Antibody edits at an aminotransferase surface

The site on the Fusobacterium animalis aminotransferase class I/classII large domain-containing protein mixes nonpolar side chains, charged groups and exposed backbone across a helix, strands and loops. An antibody Fv must cover the nonpolar parts while compensating for the water that polar groups lose on burial. All structures and binding effects here are computed predictions, not measurements.

Target: MDKHLEKLRLNLKKKMEYMISELQKIKHLEIMHIPKGGFFIWVNLANYINSEKFYYKCRLRGLSILPGFIFYSSTEEVTSKIRISIVPSTIKEMKRGLEIIQDVLNNCDFKLN

Starting Fv: VH: EVQLQESGAELMKPGASVKISCKATGYTLTDYEIEWIKQRPGHSLEWIGEIDPKNGNAYYNEKVKGKVTFTADASSNTAYMQLSSLTSEDSAVYYCARFTNSHQYWGQGTTLTVSS VL: DIELTQSPATLSVTPGDSVSLSCRASQSIYLVLHWYQQKSHESPRLLIKYSKTSASGIPSRFSGSGSGTDFTLSINSVETEDFGVYFCQQRSDEPRTFGGGTKLDIK

Here is the predicted structure of the unmutated complex.
Amino acid sequence: MDKHLEKLRLNLKKKMEYMISELQKIKHLEIMHIPKGGFFIWVNLANYINSEKFYYKCRLRGLSILPGFIFYSSTEEVTSKIRISIVPSTIKEMKRGLEIIQDVLNNCDFKLN
Amino acid sequence: EVQLQESGAELMKPGASVKISCKATGYTLTDYEIEWIKQRPGHSLEWIGEIDPKNGNAYYNEKVKGKVTFTADASSNTAYMQLSSLTSEDSAVYYCARFTNSHQYWGQGTTLTVSS
Amino acid sequence: DIELTQSPATLSVTPGDSVSLSCRASQSIYLVLHWYQQKSHESPRLLIKYSKTSASGIPSRFSGSGSGTDFTLSINSVETEDFGVYFCQQRSDEPRTFGGGTKLDIK
Repeated sequence: MDKHLEKLRLNLKKKMEYMISELQKIKHLEIMHIPKGGFFIWVNLANYINSEKFYYKCRLRGLSILPGFIFYSSTEEVTSKIRISIVPSTIKEMKRGLEIIQDVLNNCDFKLN
Repeated sequence: EVQLQESGAELMKPGASVKISCKATGYTLTDYEIEWIKQRPGHSLEWIGEIDPKNGNAYYNEKVKGKVTFTADASSNTAYMQLSSLTSEDSAVYYCARFTNSHQYWGQGTTLTVSS
Repeated sequence: DIELTQSPATLSVTPGDSVSLSCRASQSIYLVLHWYQQKSHESPRLLIKYSKTSASGIPSRFSGSGSGTDFTLSINSVETEDFGVYFCQQRSDEPRTFGGGTKLDIK
């Protein structure tokens, strides 16, 4: 039991470190904070990014079916925030979600209005 | 080239208020958050808080609650930090900074001296 | 608040020496640890971001390692321009705290 919990904790640490290491490479994002014990990351989009357009384009590419990627709705005070949970995601799923995010940010025009 | 230019050194008396400016050039201020950092002589750096210049929302370190107010003016591309009820403990260099995953830009620092 | 403890407080070396500076966090901050150099009367200069990634334009003699709570900045073959104070900062949680600093002095 204790050995199993140690292995799980180490695996979650590796996933978290992988996600942080990849997120830092994306210049349009900022890691805001990582709550203690939550195993998720709050990430903010730069203010010049239209968050609704960004999320819509990510959904078209399949982000909404990948576990752990949650884009907050306008019911929150900050609509530019993304919560990324690593507990439900495999490394392959995290990698795919990051690829979609990067592709949308690199290949889409965010100058609206 | 991105730069943050702070206002000049200030010499103030206890009890007064002061407003330090941080003018952004080379980018639109409202595109990124501005953070403020305090450094007393011979001490480490202390994060004061941050402001989102697009909407004016600010978050303050609990240690400075009630002491500091952040504002931003998009038309002048300038962020501001106001300190009130100054004491000798407020004597420090104050930096504004912009942090992103790829780059950091720091102002040159504003020296505030509070003496009776 | 997450406390960062830097050691040693002062490190006296001769140019050409190799050194390691320690930063320890009071709780896990994963890789969200940055290293800065500050020279007298100057703004901090980012050296290493996210524990291990060199900032743009930083000499290769600077490197970082660690994750979780224990972090190290290594300077291989210190040069005279490297003398100054080194700070670590965590950005894993607010308030985003700094360590107390390590002063690198010439022997």

Numbering is sequential along each chain. Each variant is built on and compared with the working design, initially the starting Fv.

Light-chain p.Tyr30Glu replaces a ring resting against target Met16, Ile20 and Ile34. The edit is predicted to be very harmful and is dropped. No reliable binding pose emerges, probably because a charged carboxylate is a poor cover for this nonpolar patch.

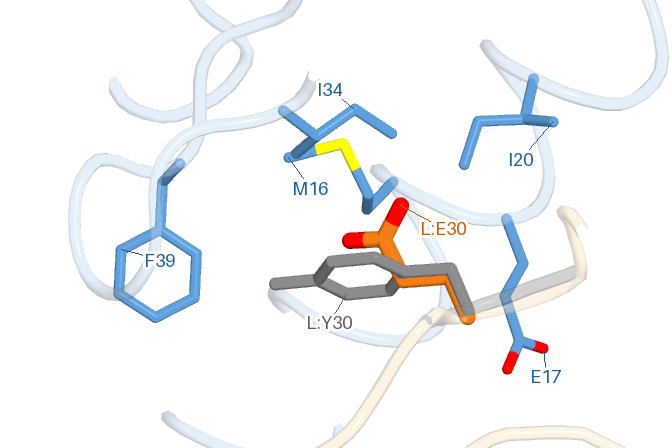
Light-chain p.Tyr30Glu overlaid on the earlier pose near target Met16, Ile20 and Ile34, with the old side chain gray, the new one orange and target residues blue. Dashes in these pictures mark polar contacts in a single prediction; the text goes by what most predictions agree on, which may be fewer bonds.

Heavy-chain p.Asp52Asn/p.Ser102Arg comes with light-chain p.Arg91Gln. The old residues respectively hydrogen-bond to target Asn47, graze Lys27 and form a salt bridge with Glu30. Predicted to be harmful, the variant is set aside. Its pose is uncertain; losing the salt bridge is a plausible cause, but the edits are not separated.

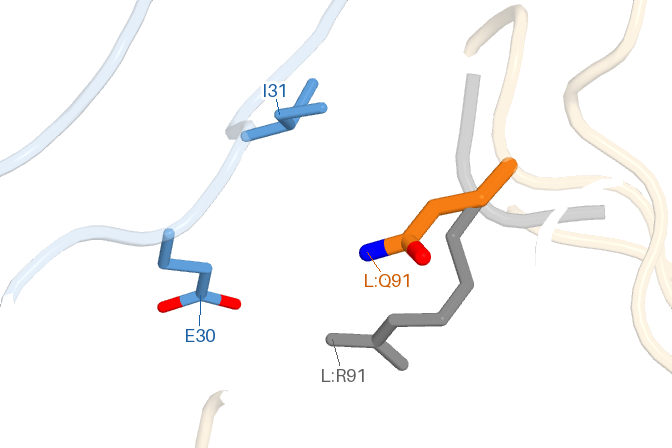
Light-chain p.Arg91Gln overlaid on the earlier pose near target Glu30 and Ile31.

Light-chain p.Tyr50Thr changes a residue lying against target Ile20, Gln24 and Ile31. It is predicted to be very harmful and is discarded. The Fv has no dependable placement, suggesting that threonine is too short to replace the ring's broad contact.

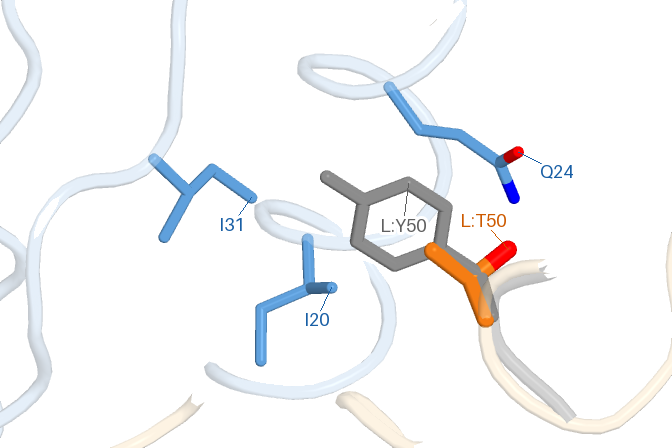
Light-chain p.Tyr50Thr overlaid on the earlier pose near target Ile20, Gln24 and Ile31.

Heavy-chain p.Asn101Leu replaces an amide that touches target Gln24 and hydrogen-bonds to the backbone of Leu23, Ile26 and Leu29. The edit is predicted to be harmless but offers no gain and is not kept. Leucine fits against target Gln24, Leu29 and Glu30, so added packing may offset the lost bonds.

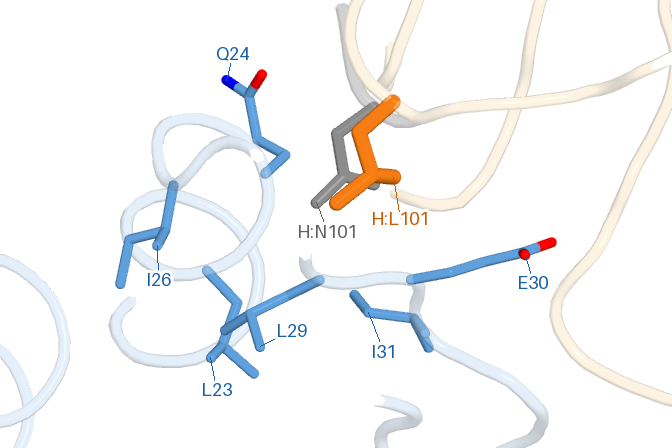
Heavy-chain p.Asn101Leu with target Leu23, Gln24, Ile26, Leu29 and Glu30.

Light-chain p.Glu94Tyr alters a residue with no consistent target contact. It is predicted to be very helpful and enters the working design. The ring lies against target His33, and heavy-chain Asn101 gains a hydrogen bond to the target Gln24 backbone. Trading an unpaired charge for aromatic packing probably explains the benefit.

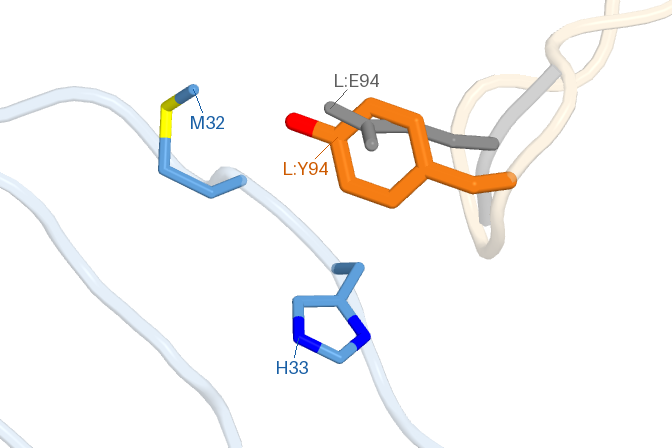
Light-chain p.Glu94Tyr with target Met32 and His33.

Heavy-chain p.Lys54Ser accompanies light-chain p.Leu31His. The lysine touches target Asn47 and hydrogen-bonds to its backbone, while the leucine contacts target Glu17. The pair is predicted to be very harmful and is dropped. No reliable pose remains; serine's short reach or histidine's polar ring could be responsible.

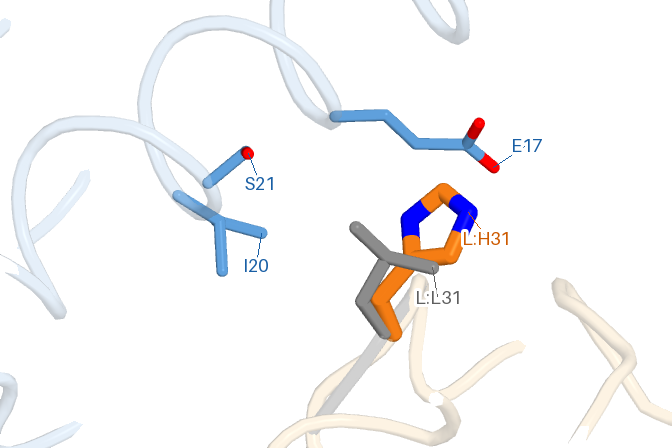
Light-chain p.Leu31His overlaid on the earlier pose near target Glu17, Ile20 and Ser21.

In light-chain p.Asp93Asn/p.Tyr94Phe, the outgoing aspartate skims target His33 through Lys36, and the tyrosine contacts His33. The variant is predicted to be harmless, leaving the working design unchanged. Asparagine stays peripheral, and phenylalanine covers target Met32 and His33, suggesting that the ring matters more than its hydroxyl.

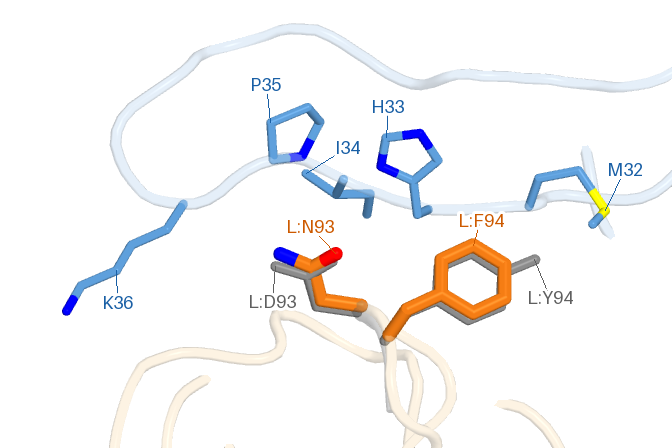
Light-chain p.Asp93Asn/p.Tyr94Phe with target Met32 through Lys36.

Light-chain p.Tyr30Gln/p.Tyr50Glu replaces the rings flanking target Ile20, which between them also cover Met16, Gln24, Ile31 and Ile34. This is predicted to be very harmful and is not retained. The complex cannot be modelled confidently, consistent with flexible polar groups substituting poorly for aromatic surfaces.

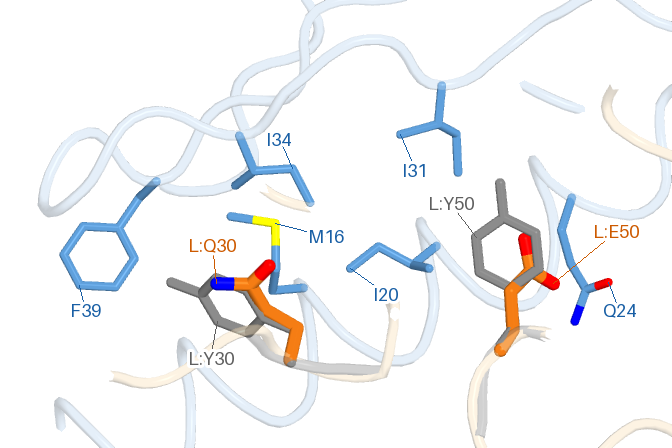
Light-chain p.Tyr30Gln/p.Tyr50Glu overlaid on the earlier pose near target Met16, Ile20, Gln24, Ile31 and Ile34.

Light-chain p.Leu31Phe/p.Tyr94Phe changes residues touching target Glu17 and His33, respectively. The combination is predicted to be harmful and is dropped. Light-chain Phe31 reaches target Glu17, Ile20 and Ser21, while Phe94 again covers Met32 and His33. These broader contacts do not explain the loss. Earlier tolerance of light-chain Phe94 casts suspicion on the larger residue at 31, without isolating it.

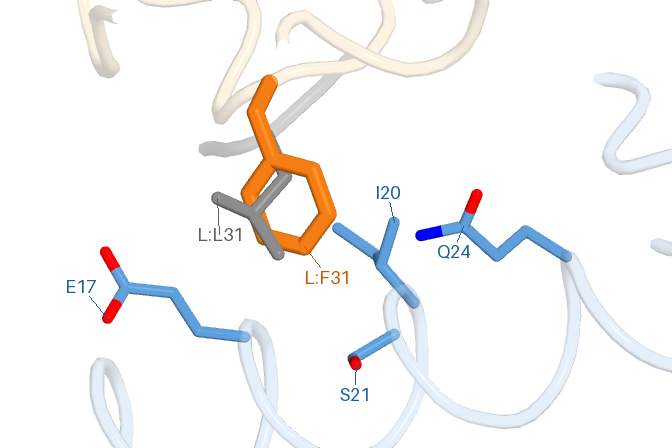
Light-chain p.Leu31Phe with target Glu17, Ile20, Ser21 and Gln24.

Light-chain p.Ser92Ala edits a residue whose backbone hydrogen-bonds to that of target Ile34. Predicted to be harmless, it brings no advantage and is not adopted. The bond persists, presumably because it does not need the serine hydroxyl.

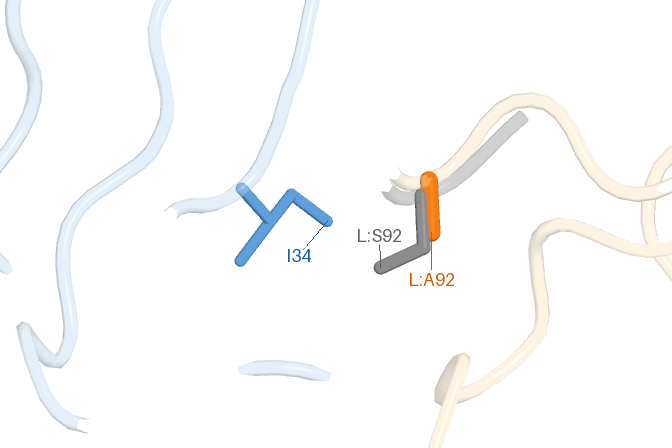
Light-chain p.Ser92Ala with target Ile34.

Heavy-chain p.Asp52Val/p.Lys54Glu replaces hydrogen-bond partners of target Asn47, while light-chain p.Ser92Gly changes the backbone partner of target Ile34. Together they are predicted to be very harmful and are discarded. No trustworthy pose results. Lost polar contacts, charge reversal or glycine's flexibility might each contribute.

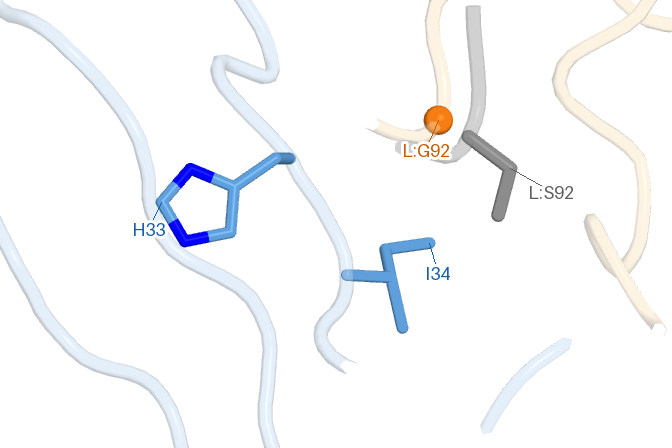
Light-chain p.Ser92Gly with target His33 and Ile34.

Heavy-chain p.Tyr32Asn joins light-chain p.Lys49Gln/p.Tyr50Ser. The old residues respectively contact target Tyr48, brush Gln24, and cover Ile20, Gln24 and Ile31. The variant is predicted to be very harmful and is rejected. Its placement is unresolved. Losing light-chain Tyr50 may suffice, given the threonine result, although the other edits could add to the damage.

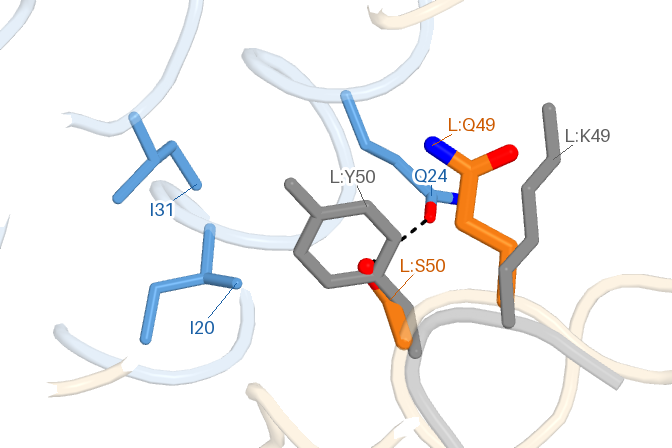
Light-chain p.Lys49Gln/p.Tyr50Ser with target Ile20, Gln24 and Ile31.

Heavy-chain p.Asn101Gln/p.Ser102Gln is combined with light-chain p.Ala55Met. The asparagine bonds to the target backbone at Leu23, Gln24, Ile26 and Leu29, the serine grazes target Lys27, and the alanine has no regular partner. The variant is predicted to be helpful and becomes the working design. Heavy-chain Gln101 exchanges the target Gln24 backbone bond for one to Ile31, while heavy-chain Gln102 takes over the Gln24 backbone and rests against Lys27. The methionine makes no lasting target contact. Longer amides plausibly reach the exposed backbone better, though no single edit can be credited.

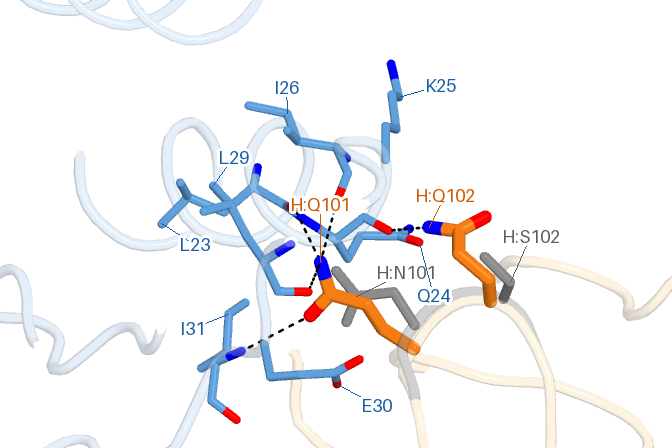
Heavy-chain p.Asn101Gln/p.Ser102Gln with target Leu23 through Ile26 and Leu29 through Ile31.

Light-chain p.Arg96Lys changes a hydrogen-bond donor to the target Met32 backbone. The edit is predicted to be very harmful, so arginine stays. Lysine only brushes target Met32. Since the charge is conserved, arginine's reach and flat guanidinium group appear to be what matter.

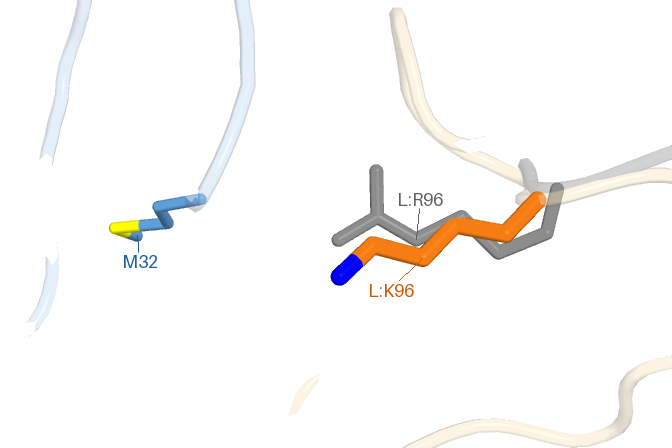
Light-chain p.Arg96Lys with target Met32.

Heavy-chain p.Asp52Gly removes a side chain hydrogen-bonded to target Asn47. It is predicted to be harmless and is not carried forward. Glycine has no stable target contact, but heavy-chain Asp31 gains a backbone hydrogen bond to target Asn47, and heavy-chain Asn55 engages target Glu77. These neighbors may compensate.

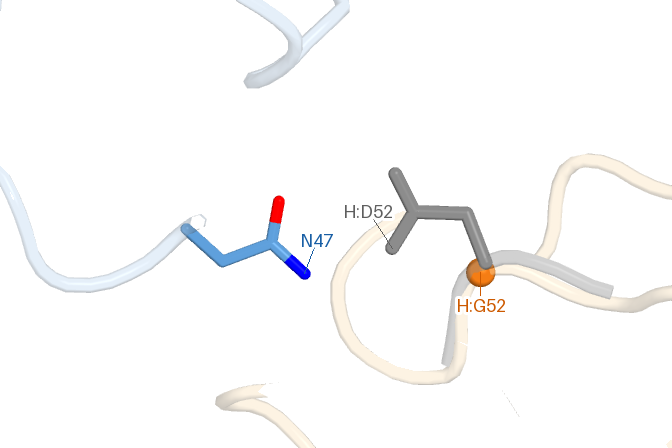
Heavy-chain p.Asp52Gly with target Asn47.

Heavy-chain p.Glu33Lys/p.Asp52Asn replaces a glutamate grazing target Met32 and the aspartate bonded to target Asn47. Predicted to be helpful, both edits join the working design. Asparagine keeps that bond, and lysine lightly touches target Asn44 and Asn47. Heavy-chain Asp31 gains a salt bridge to target Lys111, although heavy-chain Gln101 and Gln102 lose some hydrogen bonds. The gain may be electrostatic, since the replaced glutamate lies near target Glu30 in the starting model, but the contacts leave this unsettled.

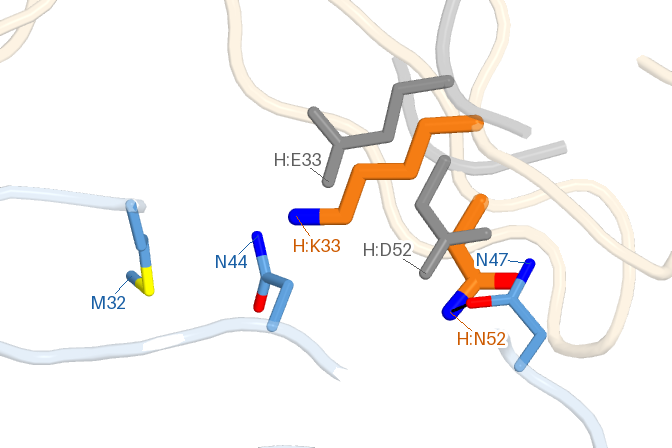
Heavy-chain p.Glu33Lys/p.Asp52Asn with target Met32, Asn44 and Asn47.

Heavy-chain p.Tyr32Leu accompanies light-chain p.Leu31Tyr. The outgoing tyrosine now rests on target Ala46, and the outgoing leucine on target Glu17 and Ile20. The pair is predicted to be harmful and is dropped. Heavy-chain Leu32 only skims target Ala46 through Tyr48. Light-chain Tyr31 bonds to the target Glu17 and Ser21 backbone, but light-chain Ser67 loses its Glu17 bond, and the salt bridge to target Lys111 disappears. Either looser packing or disturbed neighbors could account for the result.

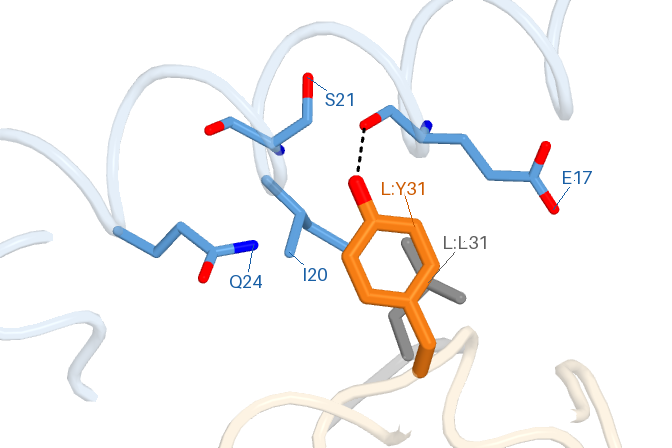
Light-chain p.Leu31Tyr with target Glu17, Ile20, Ser21 and Gln24.

The best design overall carries heavy-chain p.Glu33Lys/p.Asp52Asn/p.Asn101Gln/p.Ser102Gln and light-chain p.Ala55Met/p.Glu94Tyr. Together these edits are predicted to be very helpful relative to the start, and the interface is modelled with confidence.

Final Fv: VH: EVQLQESGAELMKPGASVKISCKATGYTLTDYKIEWIKQRPGHSLEWIGEINPKNGNAYYNEKVKGKVTFTADASSNTAYMQLSSLTSEDSAVYYCARFTQQHQYWGQGTTLTVSS VL: DIELTQSPATLSVTPGDSVSLSCRASQSIYLVLHWYQQKSHESPRLLIKYSKTSMSGIPSRFSGSGSGTDFTLSINSVETEDFGVYFCQQRSDYPRTFGGGTKLDIK

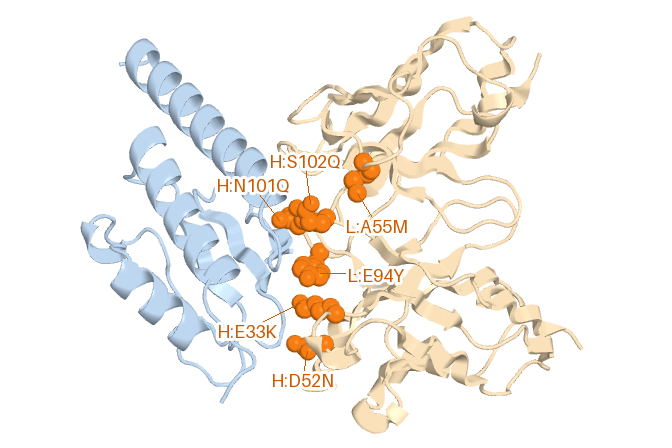
The final complex, with the target pale blue, the binder pale orange and side chains that differ from the start as orange spheres.

Against this target, the predictions favor light-chain tyrosines at 30 and 50 around target Ile20, and an aromatic residue at light-chain 94 beside target Met32 and His33. They favor arginine at light-chain 96 to reach the target Met32 backbone, while serine or alanine at light-chain 92 preserves backbone pairing with target Ile34. Evidence from combined edits supports glutamines at heavy-chain 101 and 102 against the target's exposed backbone, and less negative charge across heavy-chain 33 and 52, although the side chain at 52 appears dispensable.

With similar caution, the predictions support keeping heavy-chain Tyr32 and Lys54 at the target Asn47 loop, light-chain Arg91 opposite target Glu30, and leucine rather than a ring at light-chain 31. They argue most clearly against small or polar replacements for light-chain Tyr30 and Tyr50, and against treating lysine as equivalent to light-chain Arg96.